# Fitting a minibinder to the active-site face of thioredoxin

Thioredoxin is a small redox protein that reduces disulfides in other proteins through a pair of cysteines in its Trp-Cys-Gly-Pro-Cys motif. The site considered here surrounds that motif and includes the exposed tryptophan, nearby basic residues, and a neighboring loop whose backbone is open to hydrogen bonding.

Target sequence: MSVQDVTSDTFRDTVVDASGPVLVDFWASWCGPCRKLAPVIDELAAEMGDRVTFAKVDVEEQQALAAMFQILSIPALLIFKDGKKVDEIIGARPKAEIRQRLEAHL

Starting design, a 75-residue minibinder: RKITLKEFIDAVGENDGFTDMPFMMRVLSAVRRVLKERGKDEIAIDELIELIRRLGEKYGKEKQYEILKRILEAQ

The predicted pose of the binder on its target:
């Protein structure tokens, strides 16, 4: 499975109404650590995409979403389940840690 | 000497030390406004550094200013 680009228009259908957990990667093109984290998130999507929905939000294009979730530092990985935020991982963290956090919400 | 907005974004993106989303959005907004007002695609690097310095002072982001200054000085 691949990481879905999410906008204000698609956030409800992709994140709020999803079956199972959703990981949302808040990123920007100017963010070096975001660039390094992206392939890690791609790998997790390939491995867990049948159980977890993976989404990404470009904070330059989706400033309203970034403000809604009070994003102050990127990368920020927010985990949603049943339409509400249940976890957050701020900064680039190791793949194993991100997987463990996702598995805790399965 | 001079830098385009794209070159600035790419230079910052190649650096691991800058993660402050609200400050970067303020910087980019200010740069876009200056370029639009002048009808130009480029800004002098010294002028960009000074613009970021003033924003850093205004918003209490001196550390973030210093990071961006270092990146720009390497250009």

The binder meets this surface with its first helix, its second helix and the loop between them, all of which touch target Trp30. Each step tries one mutation on the working design, the best sequence so far, and only a mutation that ranks higher is carried forward. All structures and outcomes here come from computational predictions of the interface rather than from measurements.

## The binder loop and its flanking helices

Step 1, p.Thr19Tyr, reduces predicted binding. In the binder loop, Thr19 rests against target Pro33 and Ile74, hydrogen bonds to target Ser73, and pairs its backbone with that of Ile74. With tyrosine, the binder cannot be placed confidently, suggesting that the ring is too large for such a close approach.

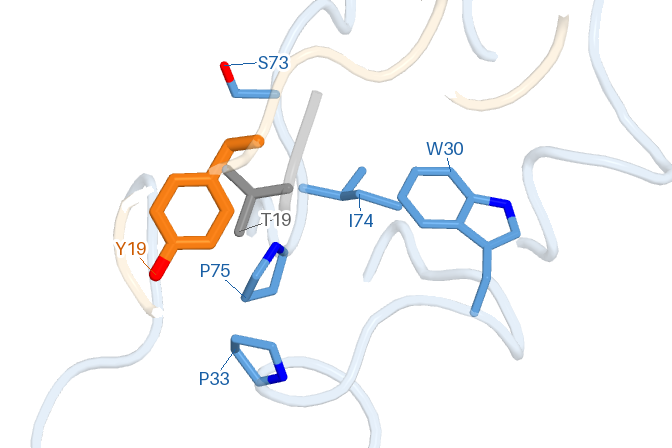
Binder mutation p.Thr19Tyr, with the old side chain in gray, the new one in orange, and target residues including Pro33, Ser73 and Ile74 in blue. Throughout, dashed lines are the polar contacts of just the one model drawn; the discussion ignores those that don't recur across predictions.

In step 2, p.Asp20Thr ranks far lower. Binder Asp20, also in the loop, only grazes target Trp30 and Leu72, yet the variant has no reliable pose. Those contacts do not explain the loss; perhaps aspartate helps start the second helix, a common role for it.

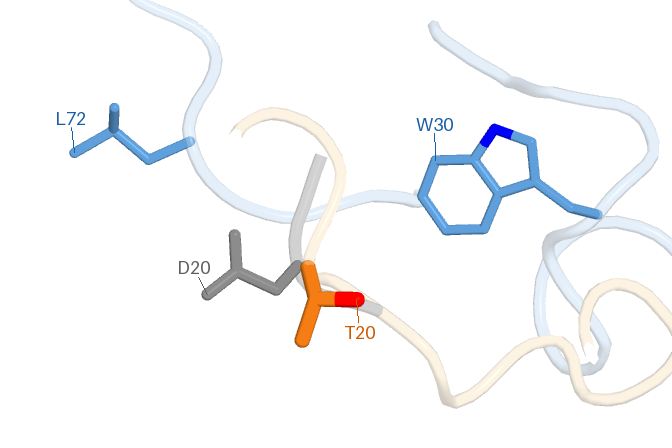
The p.Asp20Thr variant laid onto the earlier design's pose, beside target Trp30 and Leu72.

Step 3 introduces p.Met25Asn, and predicted binding is greatly reduced. From the binder's second helix, Met25 lies against target Trp30 and Glu60. Asparagine leaves the docking uncertain, possibly because it is too short to reach the same surface and is less suited to a helix.

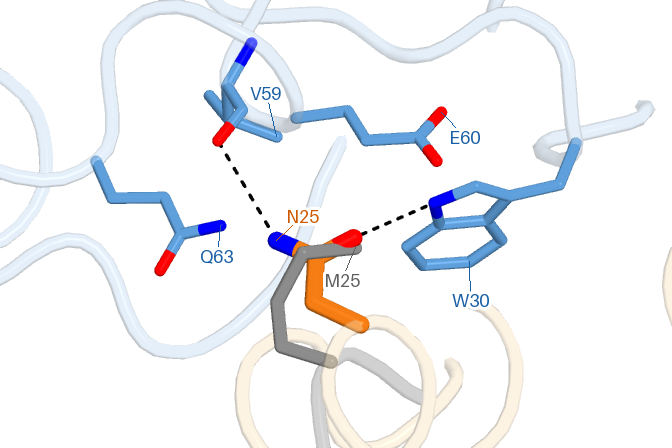
Binder p.Met25Asn with target Trp30, Val59, Glu60 and Gln63.

With p.Ala30Gly in step 4, predicted binding is essentially unchanged. Neither residue at this second-helix position keeps a steady contact with the target, which probably accounts for the indifference. Alanine stays.

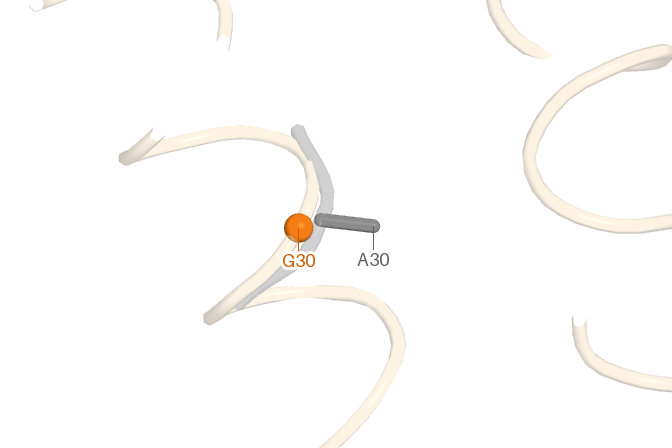
Binder p.Ala30Gly, with no target residue close enough to draw.

Step 5, p.Asp10Tyr, ranks lower. Asp10, on the binder's first helix, forms a salt bridge with target Arg35. Tyrosine cannot supply the negative charge, a plausible reason why no dependable pose emerges.

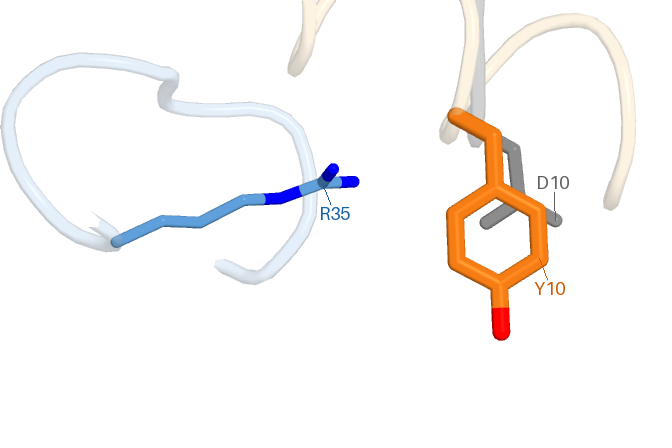
Binder p.Asp10Tyr with target Arg35.

## The loop beside target Trp30

Step 6 makes the mutation p.Phe18Ile, and predicted binding is greatly improved. Both side chains pack from the binder loop against target Trp30, while binder Thr19 loses its hydrogen bond to target Ser73, so the contacts alone do not explain the gain. A compact, branched side chain may fit the tryptophan better than another ring does. The working design now carries Ile18.

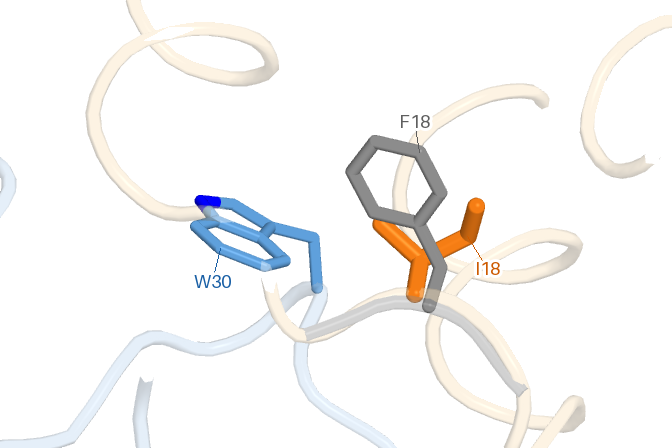
Binder p.Phe18Ile with target Trp30.

Step 7 repeats p.Thr19Tyr on this new background, where it ranks far lower. Binder Thr19 still shares a backbone hydrogen bond with target Ile74, and tyrosine again leaves the placement uncertain. Even a bond between backbones can depend on the side chain leaving room for it.

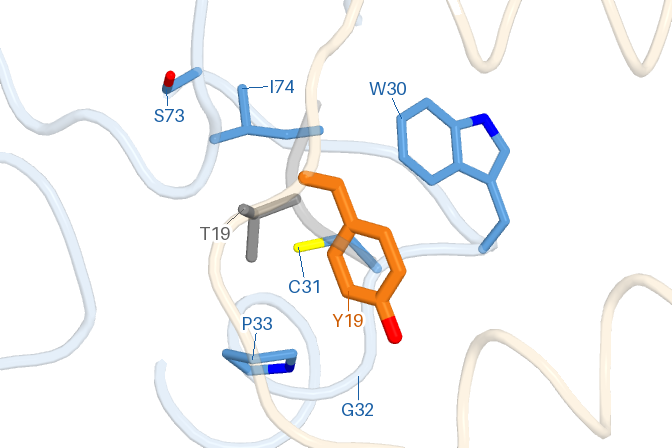
Binder p.Thr19Tyr among target residues including Trp30, Pro33, Ser73 and Ile74.

After p.Asp20Phe in step 8, predicted binding is sharply reduced. Phenylalanine finds no steady contact to replace aspartate's light touch on target Trp30 and Leu72. In the binder's first helix, Ile9, Asp10 and Val12 lose their contacts with target Ser29, Arg35 and Trp30, respectively, although binder Gly13 gains a backbone hydrogen bond to that arginine. The loop mutation appears to shift how the helix sits.

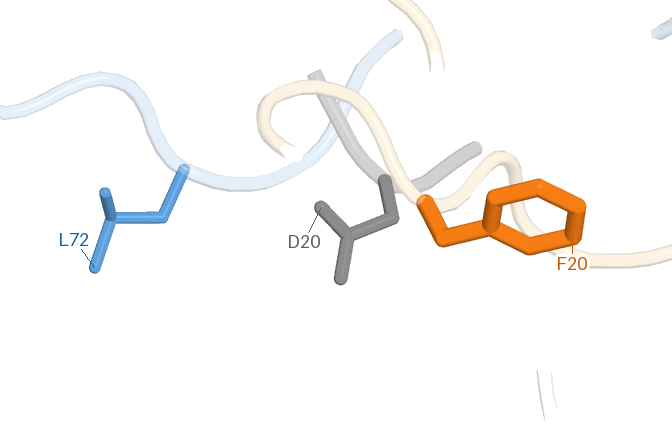
Binder p.Asp20Phe with target Leu72.

Step 9, p.Ile18Ala, ranks far lower. Where isoleucine packs against target Trp30, alanine merely brushes it and target Cys31, and binder Met21 loses its packing on target Ile71. Read alongside step 6, this suggests that position 18 needs substantial hydrophobic bulk of a suitable shape.

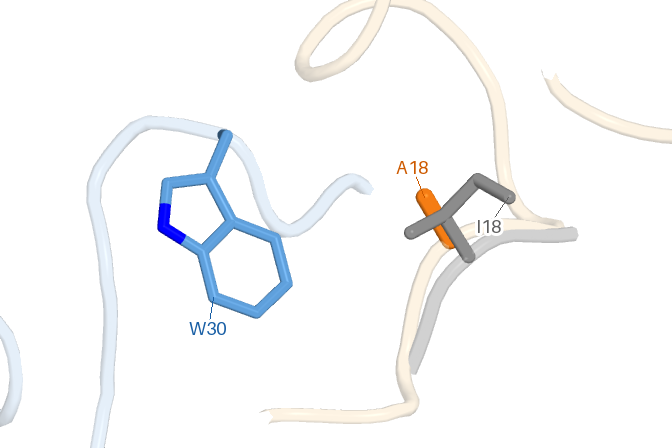
Binder p.Ile18Ala with target Trp30.

In step 10, p.Asn15Ser reduces predicted binding. Binder Asn15 only skims target Gly32 and Pro33 from the loop, whereas serine makes a backbone hydrogen bond with that glycine. The contacts leave the decline unexplained, and show that an added bond is no guarantee of a higher rank.

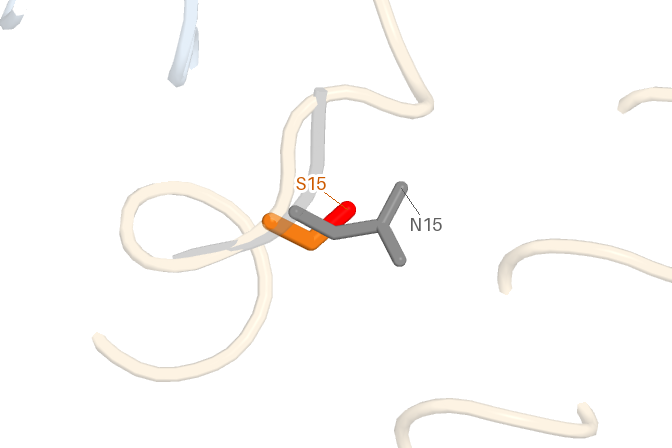
Binder p.Asn15Ser, with no target residue near enough to be shown.

## The second helix and the charged rim

Step 11 brings p.Leu28Phe, which ranks far lower. On the binder's second helix, Leu28 lightly touches target Trp30 and Glu60 in the working design, and phenylalanine packs more fully on the tryptophan. The loss is not evident from these contacts, though the ring may crowd a surface that other binder residues already share.

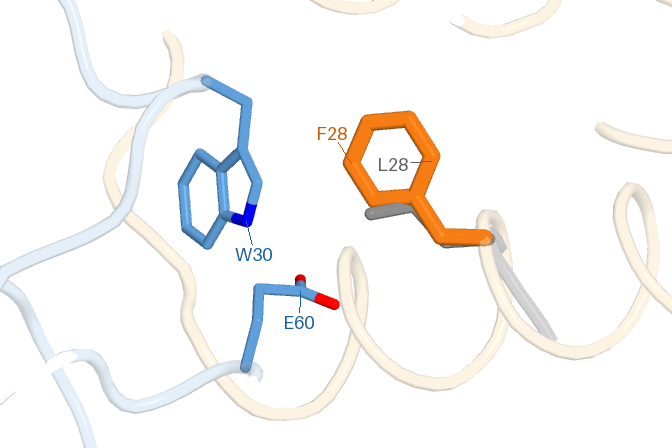
Binder p.Leu28Phe with target Trp30 and Glu60.

With p.Asp16Arg in step 12, predicted binding is greatly reduced. Asp16, in the binder loop, rests on target Pro33 and forms a salt bridge with target Lys36. The variant cannot be docked with confidence, plausibly because reversing the charge turns attraction to the lysine into repulsion.

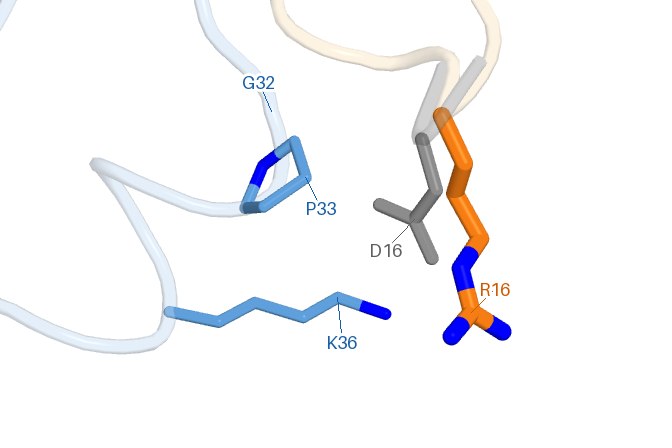
Binder p.Asp16Arg with target Gly32, Pro33 and Lys36.

Step 13, p.Met25Arg, improves predicted binding. Binder Met25 by now packs against target Glu60 and Gln63. Arginine keeps the Gln63 contact and hydrogen bonds to the backbone of target Val59, although binder Arg32 loses a salt bridge with target Glu60. Given the result with asparagine, the likely advantage is a polar tip on a side chain long enough to reach. Arg25 joins Ile18 in the working design.

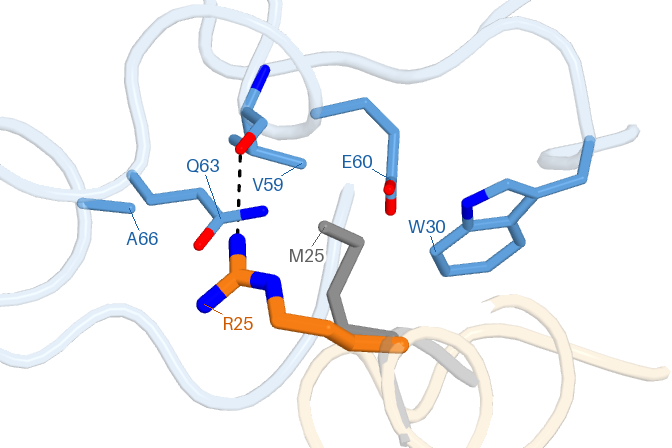
Binder p.Met25Arg with target residues including Val59, Glu60 and Gln63.

In step 14, p.Pro22Leu ranks far lower. Binder Pro22 sits against target Leu72 near the start of the second helix, while leucine, though larger, hardly reaches it. Proline's rigid ring may both supply the contact and hold the local backbone in shape.

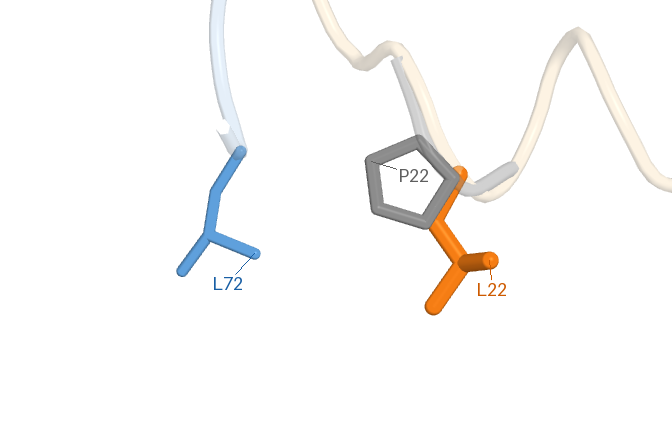
Binder p.Pro22Leu with target Leu72.

Step 15 tries p.Met21Val, and the design ranks higher. Met21, in the binder's second helix, packs on target Trp30, Val59 and Ile71 and shares a backbone hydrogen bond with target Leu72. Valine gives up Ile71, keeps the rest, and adds packing on target Leu72, Ser73 and Ile74. Its shorter, branched shape seems to nestle more closely against this target loop. Val21 is carried forward.

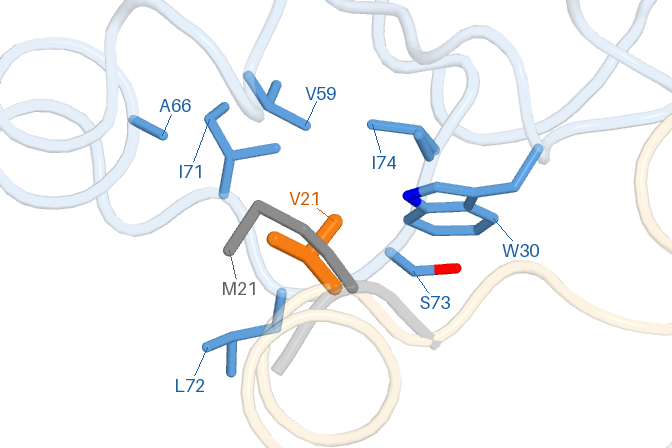
Binder p.Met21Val with target residues including Trp30, Val59, Leu72, Ser73 and Ile74.

## The first helix and the adjoining loop

Step 16, p.Gly13Glu, reduces predicted binding. Gly13, in the binder's first helix, makes a backbone hydrogen bond with target Trp30. Glutamate keeps it, adds another with target Gly32, packs on target Ser29, Trp30 and Arg35, and forms a salt bridge with that arginine. Meanwhile, binder Asp10 loses its bridge to target Arg35, and binder Asn15 loses the backbone bond it now makes with target Gly32. Glutamate appears to take over its neighbors' partners at a net cost.

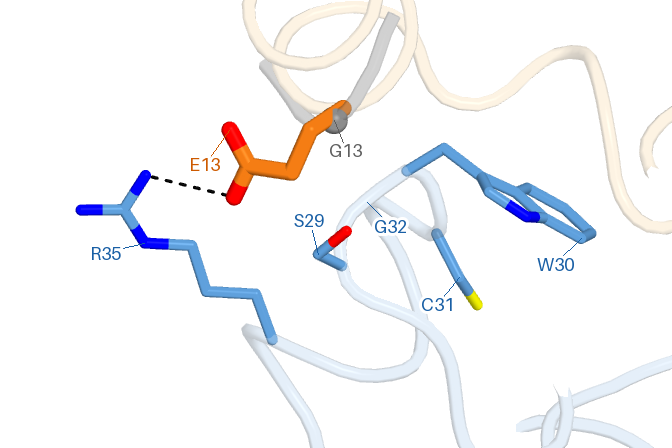
Binder p.Gly13Glu with target Ser29, Trp30, Cys31, Gly32 and Arg35.

With p.Asp20Leu in step 17, the design ranks far lower. Binder Asp20 still has only glancing contact with target Trp30 and Leu72, but leucine yields no trustworthy pose. Threonine, phenylalanine and leucine all fare badly here, which points to a role for aspartate in shaping the binder itself.

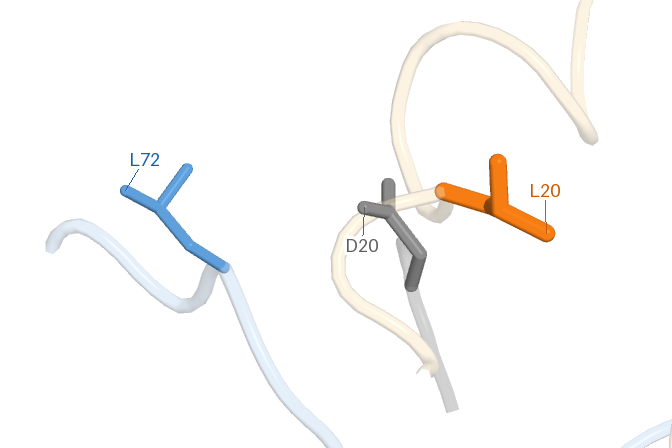
Binder p.Asp20Leu with target Leu72.

Step 18 revisits p.Asp10Tyr, and predicted binding is greatly reduced. Binder Asp10 still pairs with target Arg35, and with tyrosine the docking is again uncertain. The gains elsewhere do not seem to make this salt bridge dispensable.

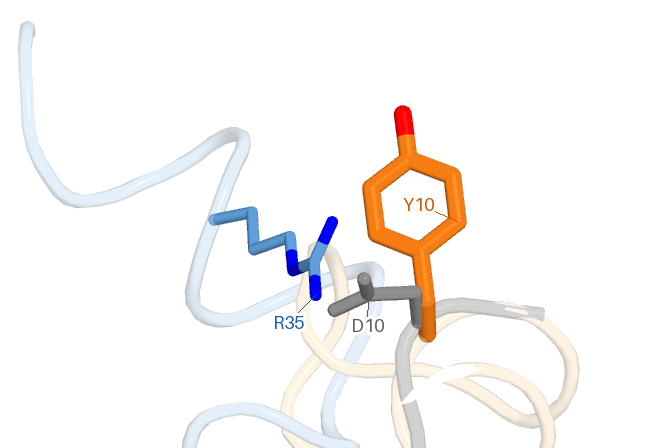
The p.Asp10Tyr variant laid onto the earlier design's pose, beside target Arg35.

## The interface as a whole

The best design combines p.Phe18Ile, p.Met21Val and p.Met25Arg. It ranks far higher than the starting design, and its interface is predicted with confidence.

Final sequence: RKITLKEFIDAVGENDGITDVPFMRRVLSAVRRVLKERGKDEIAIDELIELIRRLGEKYGKEKQYEILKRILEAQ

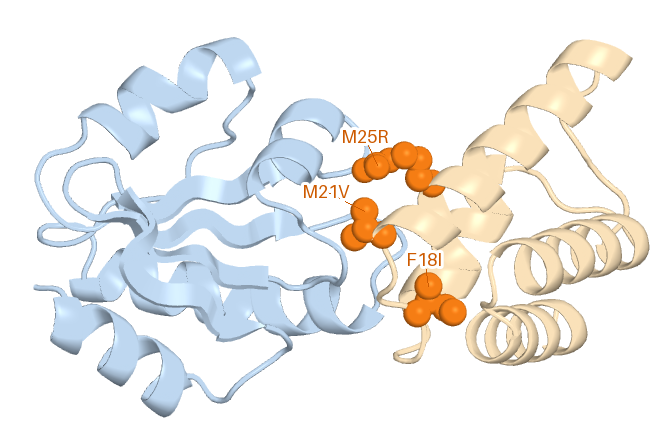
The whole final complex, with the target in pale blue, the binder in pale orange, and side chains that differ from the start as orange spheres.

The predictions favor a binder that surrounds target Trp30 with nonaromatic hydrophobic side chains, here Ile9, Val12, Ile18, Val21 and Met24. Among those varied, shape matters: isoleucine is preferred to phenylalanine or alanine at position 18, and valine to methionine at 21. Along the target loop from Leu72 to Ile74, compact residues are favored. Binder Thr19 and Val21 make backbone hydrogen bonds there, binder Pro22 adds packing, and the bond from Thr19 to target Ser73 is present again in the final model.

At the rim, the predictions favor aspartates at binder positions 10 and 16, facing target Arg35 and Lys36. Position 25 does best with a long arginine, which packs on target Gln63, although its bond to target Val59 is not among the final contacts. Binder Gly13, Asn15 and especially Asp20 are best retained. The changes to avoid are aromatic rings at binder positions 19 and 28, very short side chains at 18 and 25, loss of the complementary charges, and new contacts that displace those a neighbor already makes.